# Substitutions in a minibinder against a hemerythrin-like protein

The target is a hemerythrin-like domain-containing protein from Rhodospirillaceae. All structures and binding outcomes here are computed predictions, not measurements.

Target sequence: MERLHWKQWFEVGHDTIDFEHKVFFSLIHKLQNLVEEVHDKDAALRVLEEIYKYADFHFTSEENVMIEAGYEGLDRHRRLHQNLLALLRQNIDDMEAGAIAGPEVVTFMFWWFVEHTVAEDLAIATHVKTRMLRQFFEDAHPKRARPNLDGVA

Starting design: MKKFKLSEELENDPEELHEINQRIHSIFDSGDPSDEAEEEFLEADAQFDKLHAKIKVKLREERQ

Here is the predicted structure of the unmutated complex.
Amino acid sequence: MERLHWKQWFEVGHDTIDFEHKVFFSLIHKLQNLVEEVHDKDAALRVLEEIYKYADFHFTSEENVMIEAGYEGLDRHRRLHQNLLALLRQNIDDMEAGAIAGPEVVTFMFWWFVEHTVAEDLAIATHVKTRMLRQFFEDAHPKRARPNLDGVA
Amino acid sequence: MKKFKLSEELENDPEELHEINQRIHSIFDSGDPSDEAEEEFLEADAQFDKLHAKIKVKLREERQ
């Protein structure tokens, strides 16, 4: 049986967010075990409610980090978070109604986690640091113009 | 039933992206203002953007 293990490249380089992602990942594994090994739908649905509430908390935590860093993409990221929460709620409701199977929801959760972490959160954390580094080097080397180094766009 | 699985290609490219990100973070944490650090940063930043875009496309393709 294949099981996704924590990968170092899931880490975005922000201590609080990385800790919260690890908690979230462990909740997805708890769900996977209940669906694939224990076969307990009612317990799986209860864990899915934990995941929903934790995701809502985690997204607020991420948004607060973006506010403190002055990240310009905050509004877009908030909309992405609300869309992901709505999709998670729909998956929970569909599983409860028997419209999708538990393993399908587990697969959705792992793809959702990997894509959100790598495609969105990593870009935010890295972008904040690269913007600060550009300013840092500009301050250290004020006589060199900084547009695309050597003036090429 | 289709289980979640990352392809071998997705294991390698994201690992390289993580290493590039660690280089950027190390430059940030060092506070080194040298020309050598700036050149390293600019190279890593460009590599990050290129590889990150590639990985996002691959993630979408594999989800399909």

The 64-residue binder has an N-terminal loop followed by two helices. Its loop residues F4 and L6 cover a hydrophobic patch formed by target L4, W9, F110 and W111. The helices follow the target's helical surface, with binder F48 against target L122 and T126, and binder F28 and F41 meeting around target L133. Salt bridges join binder E11, D45 and R63 to target K7, R134 and E115, respectively.

Each candidate carries binder substitutions made on the incumbent, the best design so far.

## 1. K3R, D49L

For the K3R/D49L candidate, predicted binding shows a gain over the incumbent. Loop residue K3 only grazes the target, whereas arginine forms a salt bridge with target E36 and hydrogen bonds to target T107 and the P103 backbone. It also makes a backbone hydrogen bond with target W111.

Position 49, in helix 2, has no lasting contact before or after. Arginine's branched, donor-rich tip is a plausible source of the gain, though leucine could also help by favoring the helix. Both substitutions carry forward.

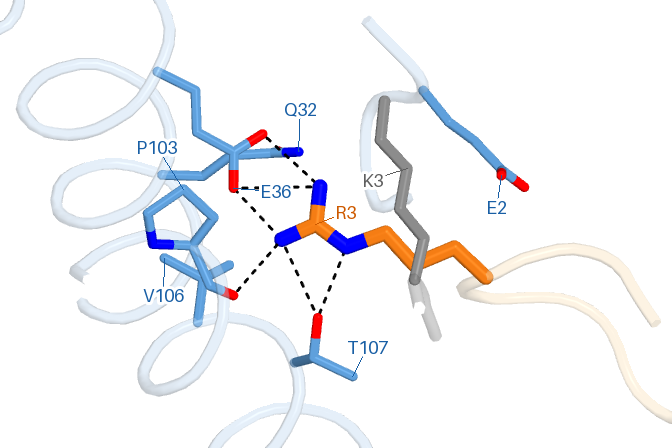
K3R near target E36, P103 and T107, with the old binder laid onto the new pose, the old side chain gray, the new one orange and target residues blue. Throughout, dashed lines are the polar contacts of just the one model drawn; a bond that most other predictions lack is treated as absent in the text.

## 2. M1L, N21Q, E38W, E39H

Together, M1L, N21Q, E38W and E39H appear to impair predicted binding severely. The candidate cannot be placed reliably, so only the old contacts offer clues.

Binder N21, in helix 1, hydrogen bonds to target T126 and the V12 backbone, a spacing that longer glutamine may miss. Binder E38, in helix 2, pairs with target R144 and R146 through a charge that tryptophan lacks. Binder M1 touches target W111, while binder E39 has no regular partner. The incumbent stays.

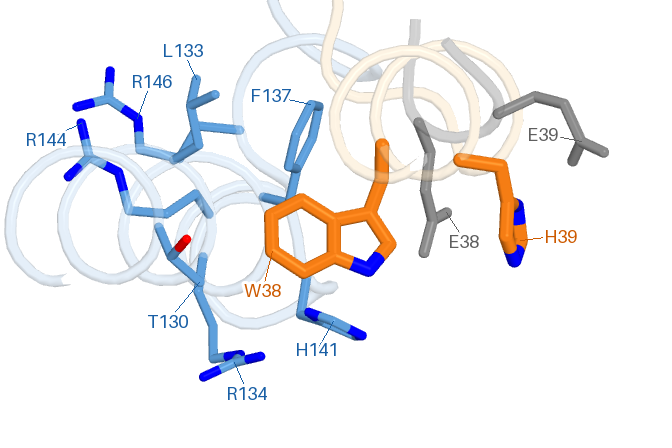
E38W and E39H, with target F137, H141, R144 and R146.

## 3. D32Y, F41Q

The D32Y/F41Q candidate, set against the incumbent, is predicted to be a much weaker binder. No dependable bound arrangement emerges. In the incumbent, loop residue D32 only skims the target, but F41 in helix 2 nests among target T130, L133, R134 and F137. Putting a polar amide in that largely nonpolar site is the likelier problem, although neither substitution is tested alone. Both are dropped.

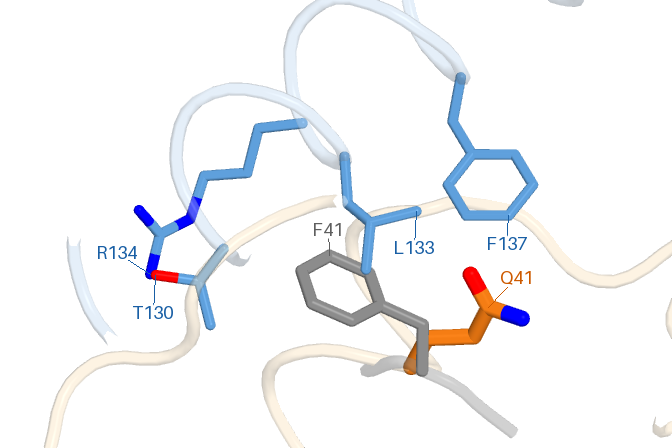
F41Q laid onto the earlier design's pose, among target T130, L133, R134 and F137.

## 4. G31V, S34Y, H52S

Status of G31V, S34Y and H52S: predicted affinity greatly diminished versus the incumbent. The candidate's placement is uncertain.

Binder G31 and S34 lie in the loop between the helices and hardly engage the target, but larger residues could strain the turn. Binder H52, in helix 2, hydrogen bonds to the backbone of target V118, which serine may be too short to reach. None is kept.

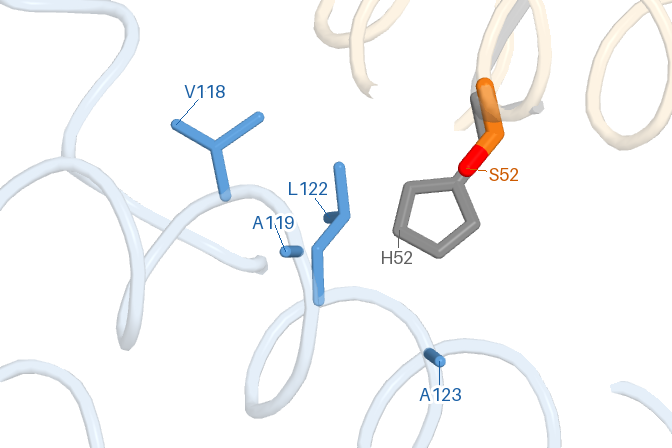
H52S beside target V118, A119, L122 and A123.

## 5. F4Y, L6W, F41T

F4Y, L6W and F41T are predicted to make the design bind far worse. The complex is too uncertain to read new contacts from. Binder F4 lies against target L4 and F110, and binder L6 against target W9 and W111, so larger rings may crowd this patch. Threonine, like glutamine earlier, also removes the binder's ring from target L133 and F137, which strengthens the suspicion that F41 matters. The incumbent stands.

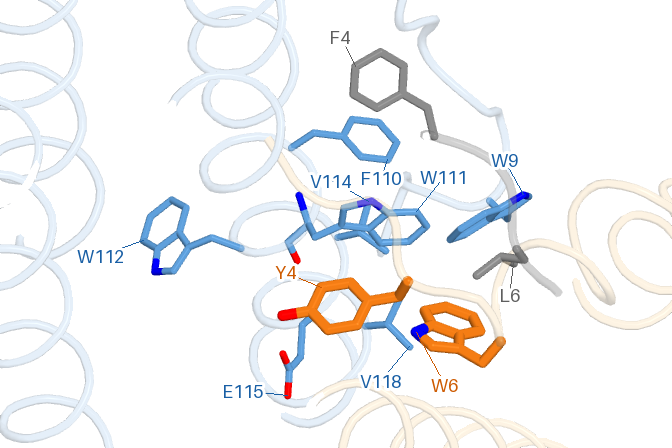
F4Y and L6W laid onto the earlier design's pose, near target W9, F110 and W111.

## 6. H18Y, P33T

For H18Y with P33T, the computed result is a loss of binding relative to the incumbent. In helix 1, Y18 still touches target Q8 and W9 but lacks histidine's hydrogen bond to the backbone of target E11.

In the connecting loop, T33 keeps proline's contacts with target F136 and H141 and adds target A140. Nearby, however, binder I27 leaves target F137, and binder D35 loses its hydrogen bond to target H141. Proline's rigidity may help position these neighbors. Neither substitution is kept.

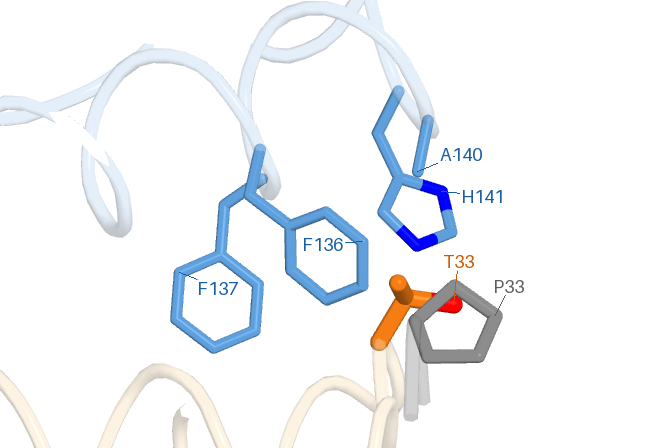
P33T beside target F136, F137, A140 and H141.

## 7. D35L, E39Q

D35L and E39Q appear to have essentially no effect on predicted binding. At the start of helix 2, L35 rests against target H141 where aspartate made a hydrogen bond, and position 39 remains unengaged. Binder M1 also leaves target W111, and binder E38 loses its salt bridge to target R146. The new packing may offset these losses, or they may matter little. The incumbent is retained.

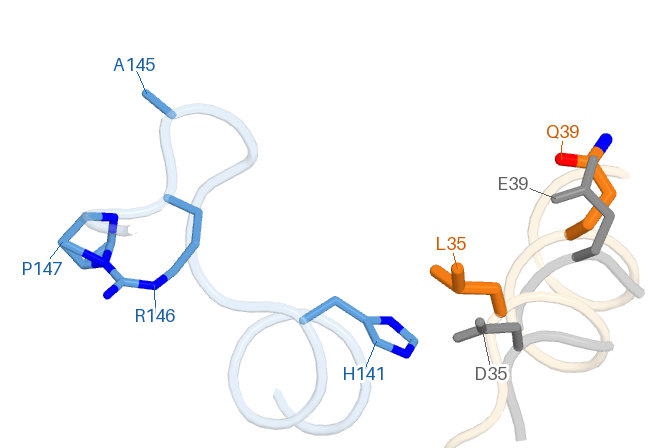
D35L and E39Q, with target H141, A145, R146 and P147.

## 8. F4V, L6P, P14G, E15S

The candidate with F4V, L6P, P14G and E15S is a stronger predicted binder than the incumbent. V4 preserves contact with target E2, L4 and F110, while P6 adds target F110 to its existing partners, W9 and W111.

In helix 1, G14 and S15 largely withdraw from target W9, and binder L10 now lies against both target tryptophans. Smaller side chains may let this segment settle onto the aromatic patch, even though binder R3 gives up hydrogen bonds to target P103 and T107. The substitutions share the credit, and all carry forward.

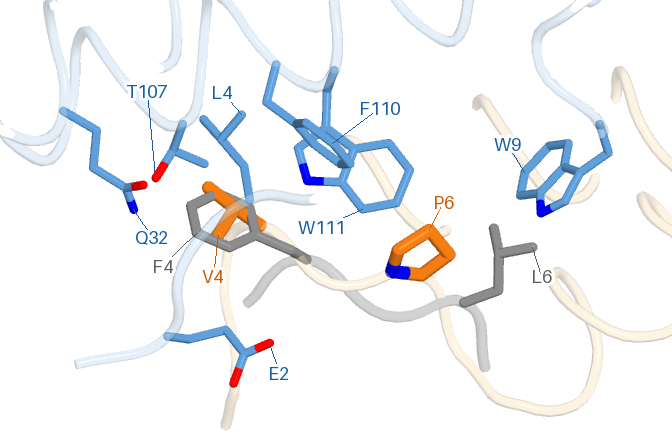
F4V and L6P, with target E2, L4, W9, F110 and W111.

## 9. E11Y, I27M, E62M

Status of E11Y, I27M and E62M: modelled affinity sharply diminished. In helix 1, Y11 touches target K7 and W9 but forfeits glutamate's salt bridge and hydrogen bond to them. M27 loses isoleucine's contact with target F137, while M62 in helix 2 stays against target W111.

The binder's N-terminal loop also loosens at R3 and V4. An acid at binder position 11 may help anchor that end, though its effect is not isolated. The incumbent stays.

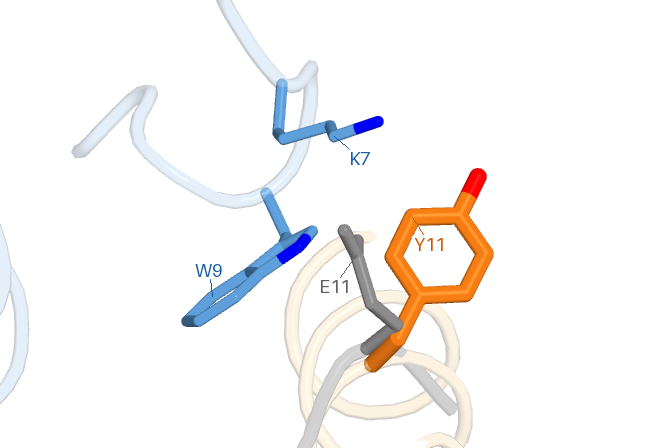
E11Y beside target K7 and W9.

## 10. L59V, R63Y

L59V and R63Y are expected to make the design bind worse. Near the end of helix 2, V59 loses target V118 and touches target W111 and V114 instead. Y63 exchanges the salt bridge with target E115 for packing that extends to target T107 and F108.

The contacts do not clearly explain the loss. Leucine may fit better beside target V118, or the tyrosine ring may shift the helix end. Both are discarded.

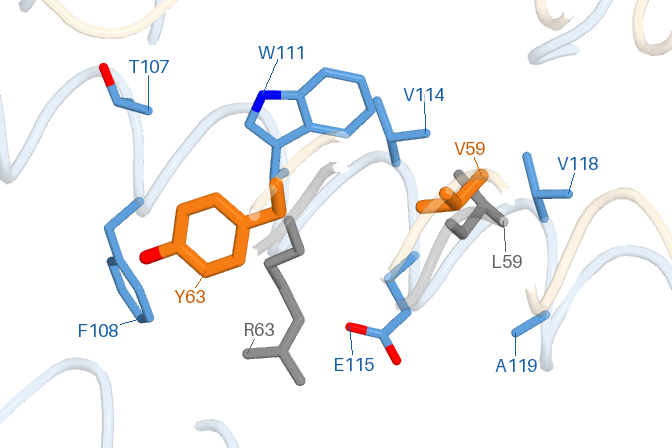
L59V and R63Y, with target F108, W111, E115 and V118.

## 11. F28M, F48V

With F28M and F48V, predicted binding shows a large loss relative to the incumbent. M28, in helix 1, keeps target K129 and L133 but misses M132. V48, in helix 2, no longer reaches target L122 and scarcely meets T126.

Binder N21 and I24 also lose their hold on target T126 and T130. The broad phenyl rings probably fill space that seats both helices on the target. Neither substitution survives.

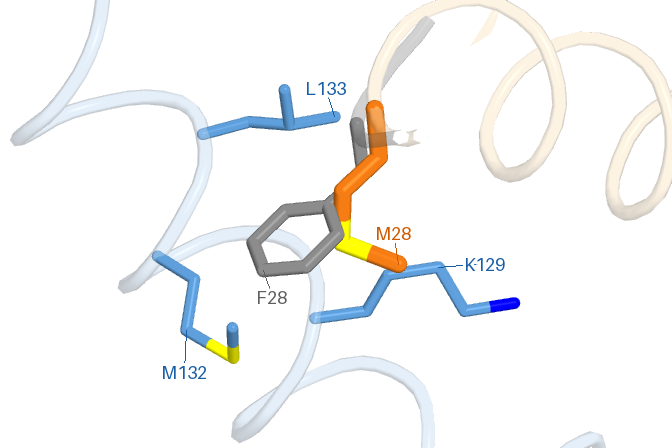
F28M beside target K129, M132 and L133.

## 12. E38Q, I55Y

E38Q and I55Y, both in helix 2, appear to impair modelled binding greatly. Q38 keeps target F137 and H141 but, being neutral, loses the salt bridges to target R144 and R146.

Y55 reaches target W9 and V118 where isoleucine made little contact, while binder L10 leaves target W9. The new ring may displace useful packing, and the lost charge may contribute. The incumbent is unchanged.

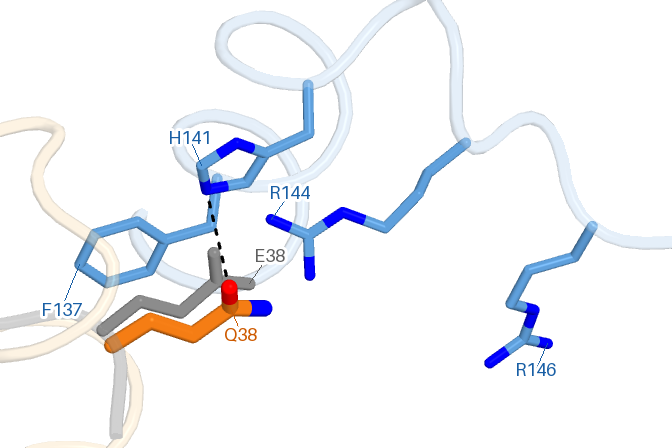
E38Q with target F137, H141, R144 and R146.

## 13. P6F, G14M, L49I

Set against the incumbent, the P6F/G14M/L49I candidate is a weaker predicted binder. F6 spreads across target L4, K7, W9, F10, W111 and V114, and M14 reaches target W9 and V118. Binder I49 stays out of the interface.

Despite the added packing, binder R3 loses its backbone hydrogen bond with target W111, and binder V4 leaves target E2. As suspected for L6W, bulk here may push the loop out of position. None is carried forward.

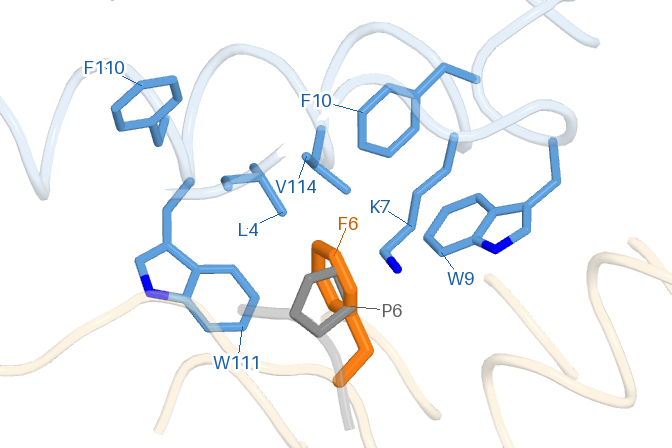
P6F among target L4, K7, W9, F10, W111 and V114.

## 14. V4P, S15D, F28V, L59I

Status of V4P, S15D, F28V and L59I: predicted affinity diminished. P4 trades target E2 for T107, and neighboring binder R3 loses its backbone hydrogen bond with target W111, perhaps because proline constrains the loop here.

V28 retains only target L133, again suggesting a need for a larger side chain. Binder D15 remains peripheral, and I59 adds target W111 and V114 without rescuing the combination. The incumbent stands.

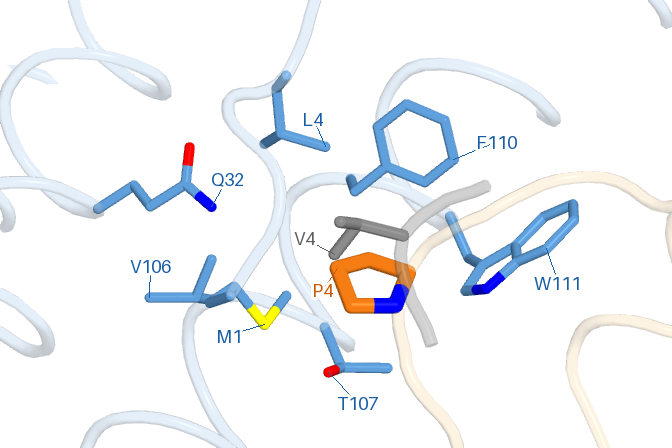
V4P near target L4, T107, F110 and W111.

## 15. I27V, P33W, L59Q, R63Y

I27V, P33W, L59Q and R63Y are predicted to make the design bind much worse. V27 touches target L133 and F137, but W33 shifts from target F136 to A140. Polar Q59 gives up leucine's packing against target E115 and V118, while Y63 replaces the salt bridge to target E115 with a hydrogen bond.

Binder R3 and V4 also lose contacts, so the damage may be spread across several sites. All are set aside.

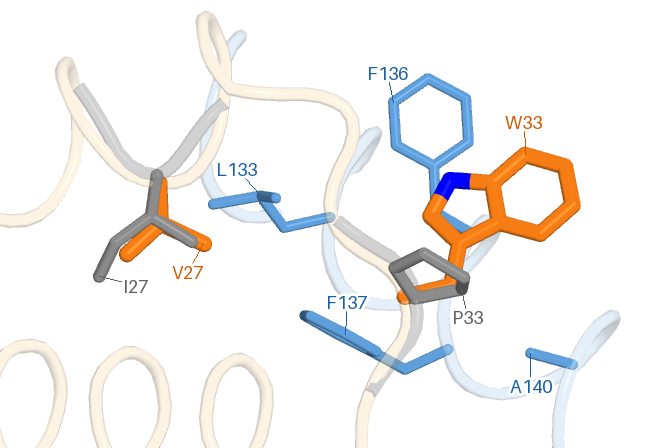
P33W and I27V, with target L133, F136, F137 and A140.

## 16. E11D, H25T, R63G

For E11D, H25T and R63G, the computed result is a gain in binding over the incumbent. Shorter D11 preserves the salt bridge to target K7 and the hydrogen bond to target W9. In helix 1, T25 hydrogen bonds to target K129, which histidine only leaned against.

G63 abandons target E115, but binder R60 pairs with it in this structure, which may make R63 dispensable. Binder V4 gains a backbone hydrogen bond with target E2 and contact with T107, while binder P6 leaves target W111. Better polar pairing may explain the gain, and all three substitutions carry forward.

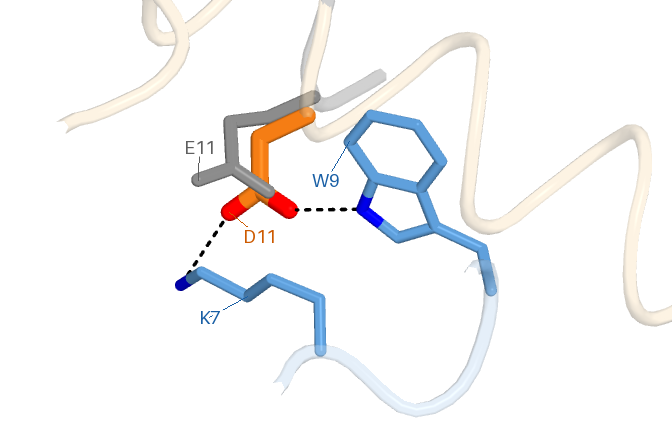
E11D beside target K7 and W9.

## The resulting design

Candidate 16 is the overall best, with a confidently modelled interface and far better predicted binding than the start. It carries K3R, F4V, L6P, E11D, P14G, E15S, H25T, D49L and R63G.

Final sequence: MKRVKPSEELDNDGSELHEINQRITSIFDSGDPSDEAEEEFLEADAQFLKLHAKIKVKLREEGQ

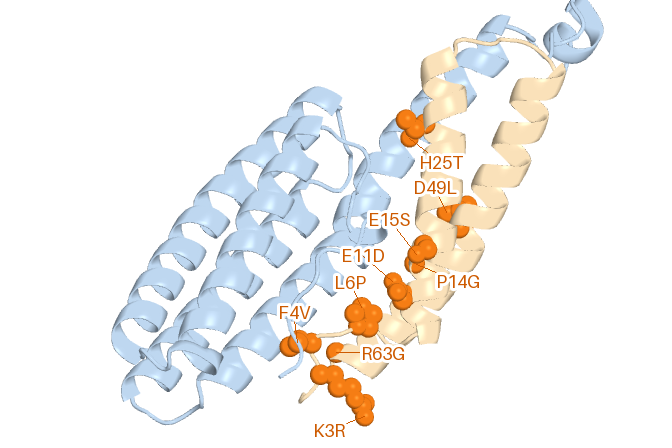
The whole final complex, with the target pale blue, the binder pale orange and side chains that differ from the start as orange spheres.

## What this target wants from a binder

Because the substitutions come in groups, preferences at single positions are inferences. The predictions favor large hydrophobic side chains along the target's helical surface: binder F28 and F41 around target L133, F48 against target L122 and T126, and L59 beside target V118. Every candidate that alters one of these fares worse.

At the patch around target W9, F110 and W111, they favor compact binder residues, namely V4, P6, G14 and S15, with L10 lying against the tryptophans. Favored polar residues are arginine at binder position 3, an acid at 11 facing target K7, and hydrogen bond partners at 21, 25 and 52 for target T126, K129 and the V118 backbone. Binder P33 and E38 also seem worth keeping.

The predictions disfavor shrinking the central phenylalanines or making them polar, removing the acid opposite target K7, and crowding target W9 with large rings, even when those rings add contacts.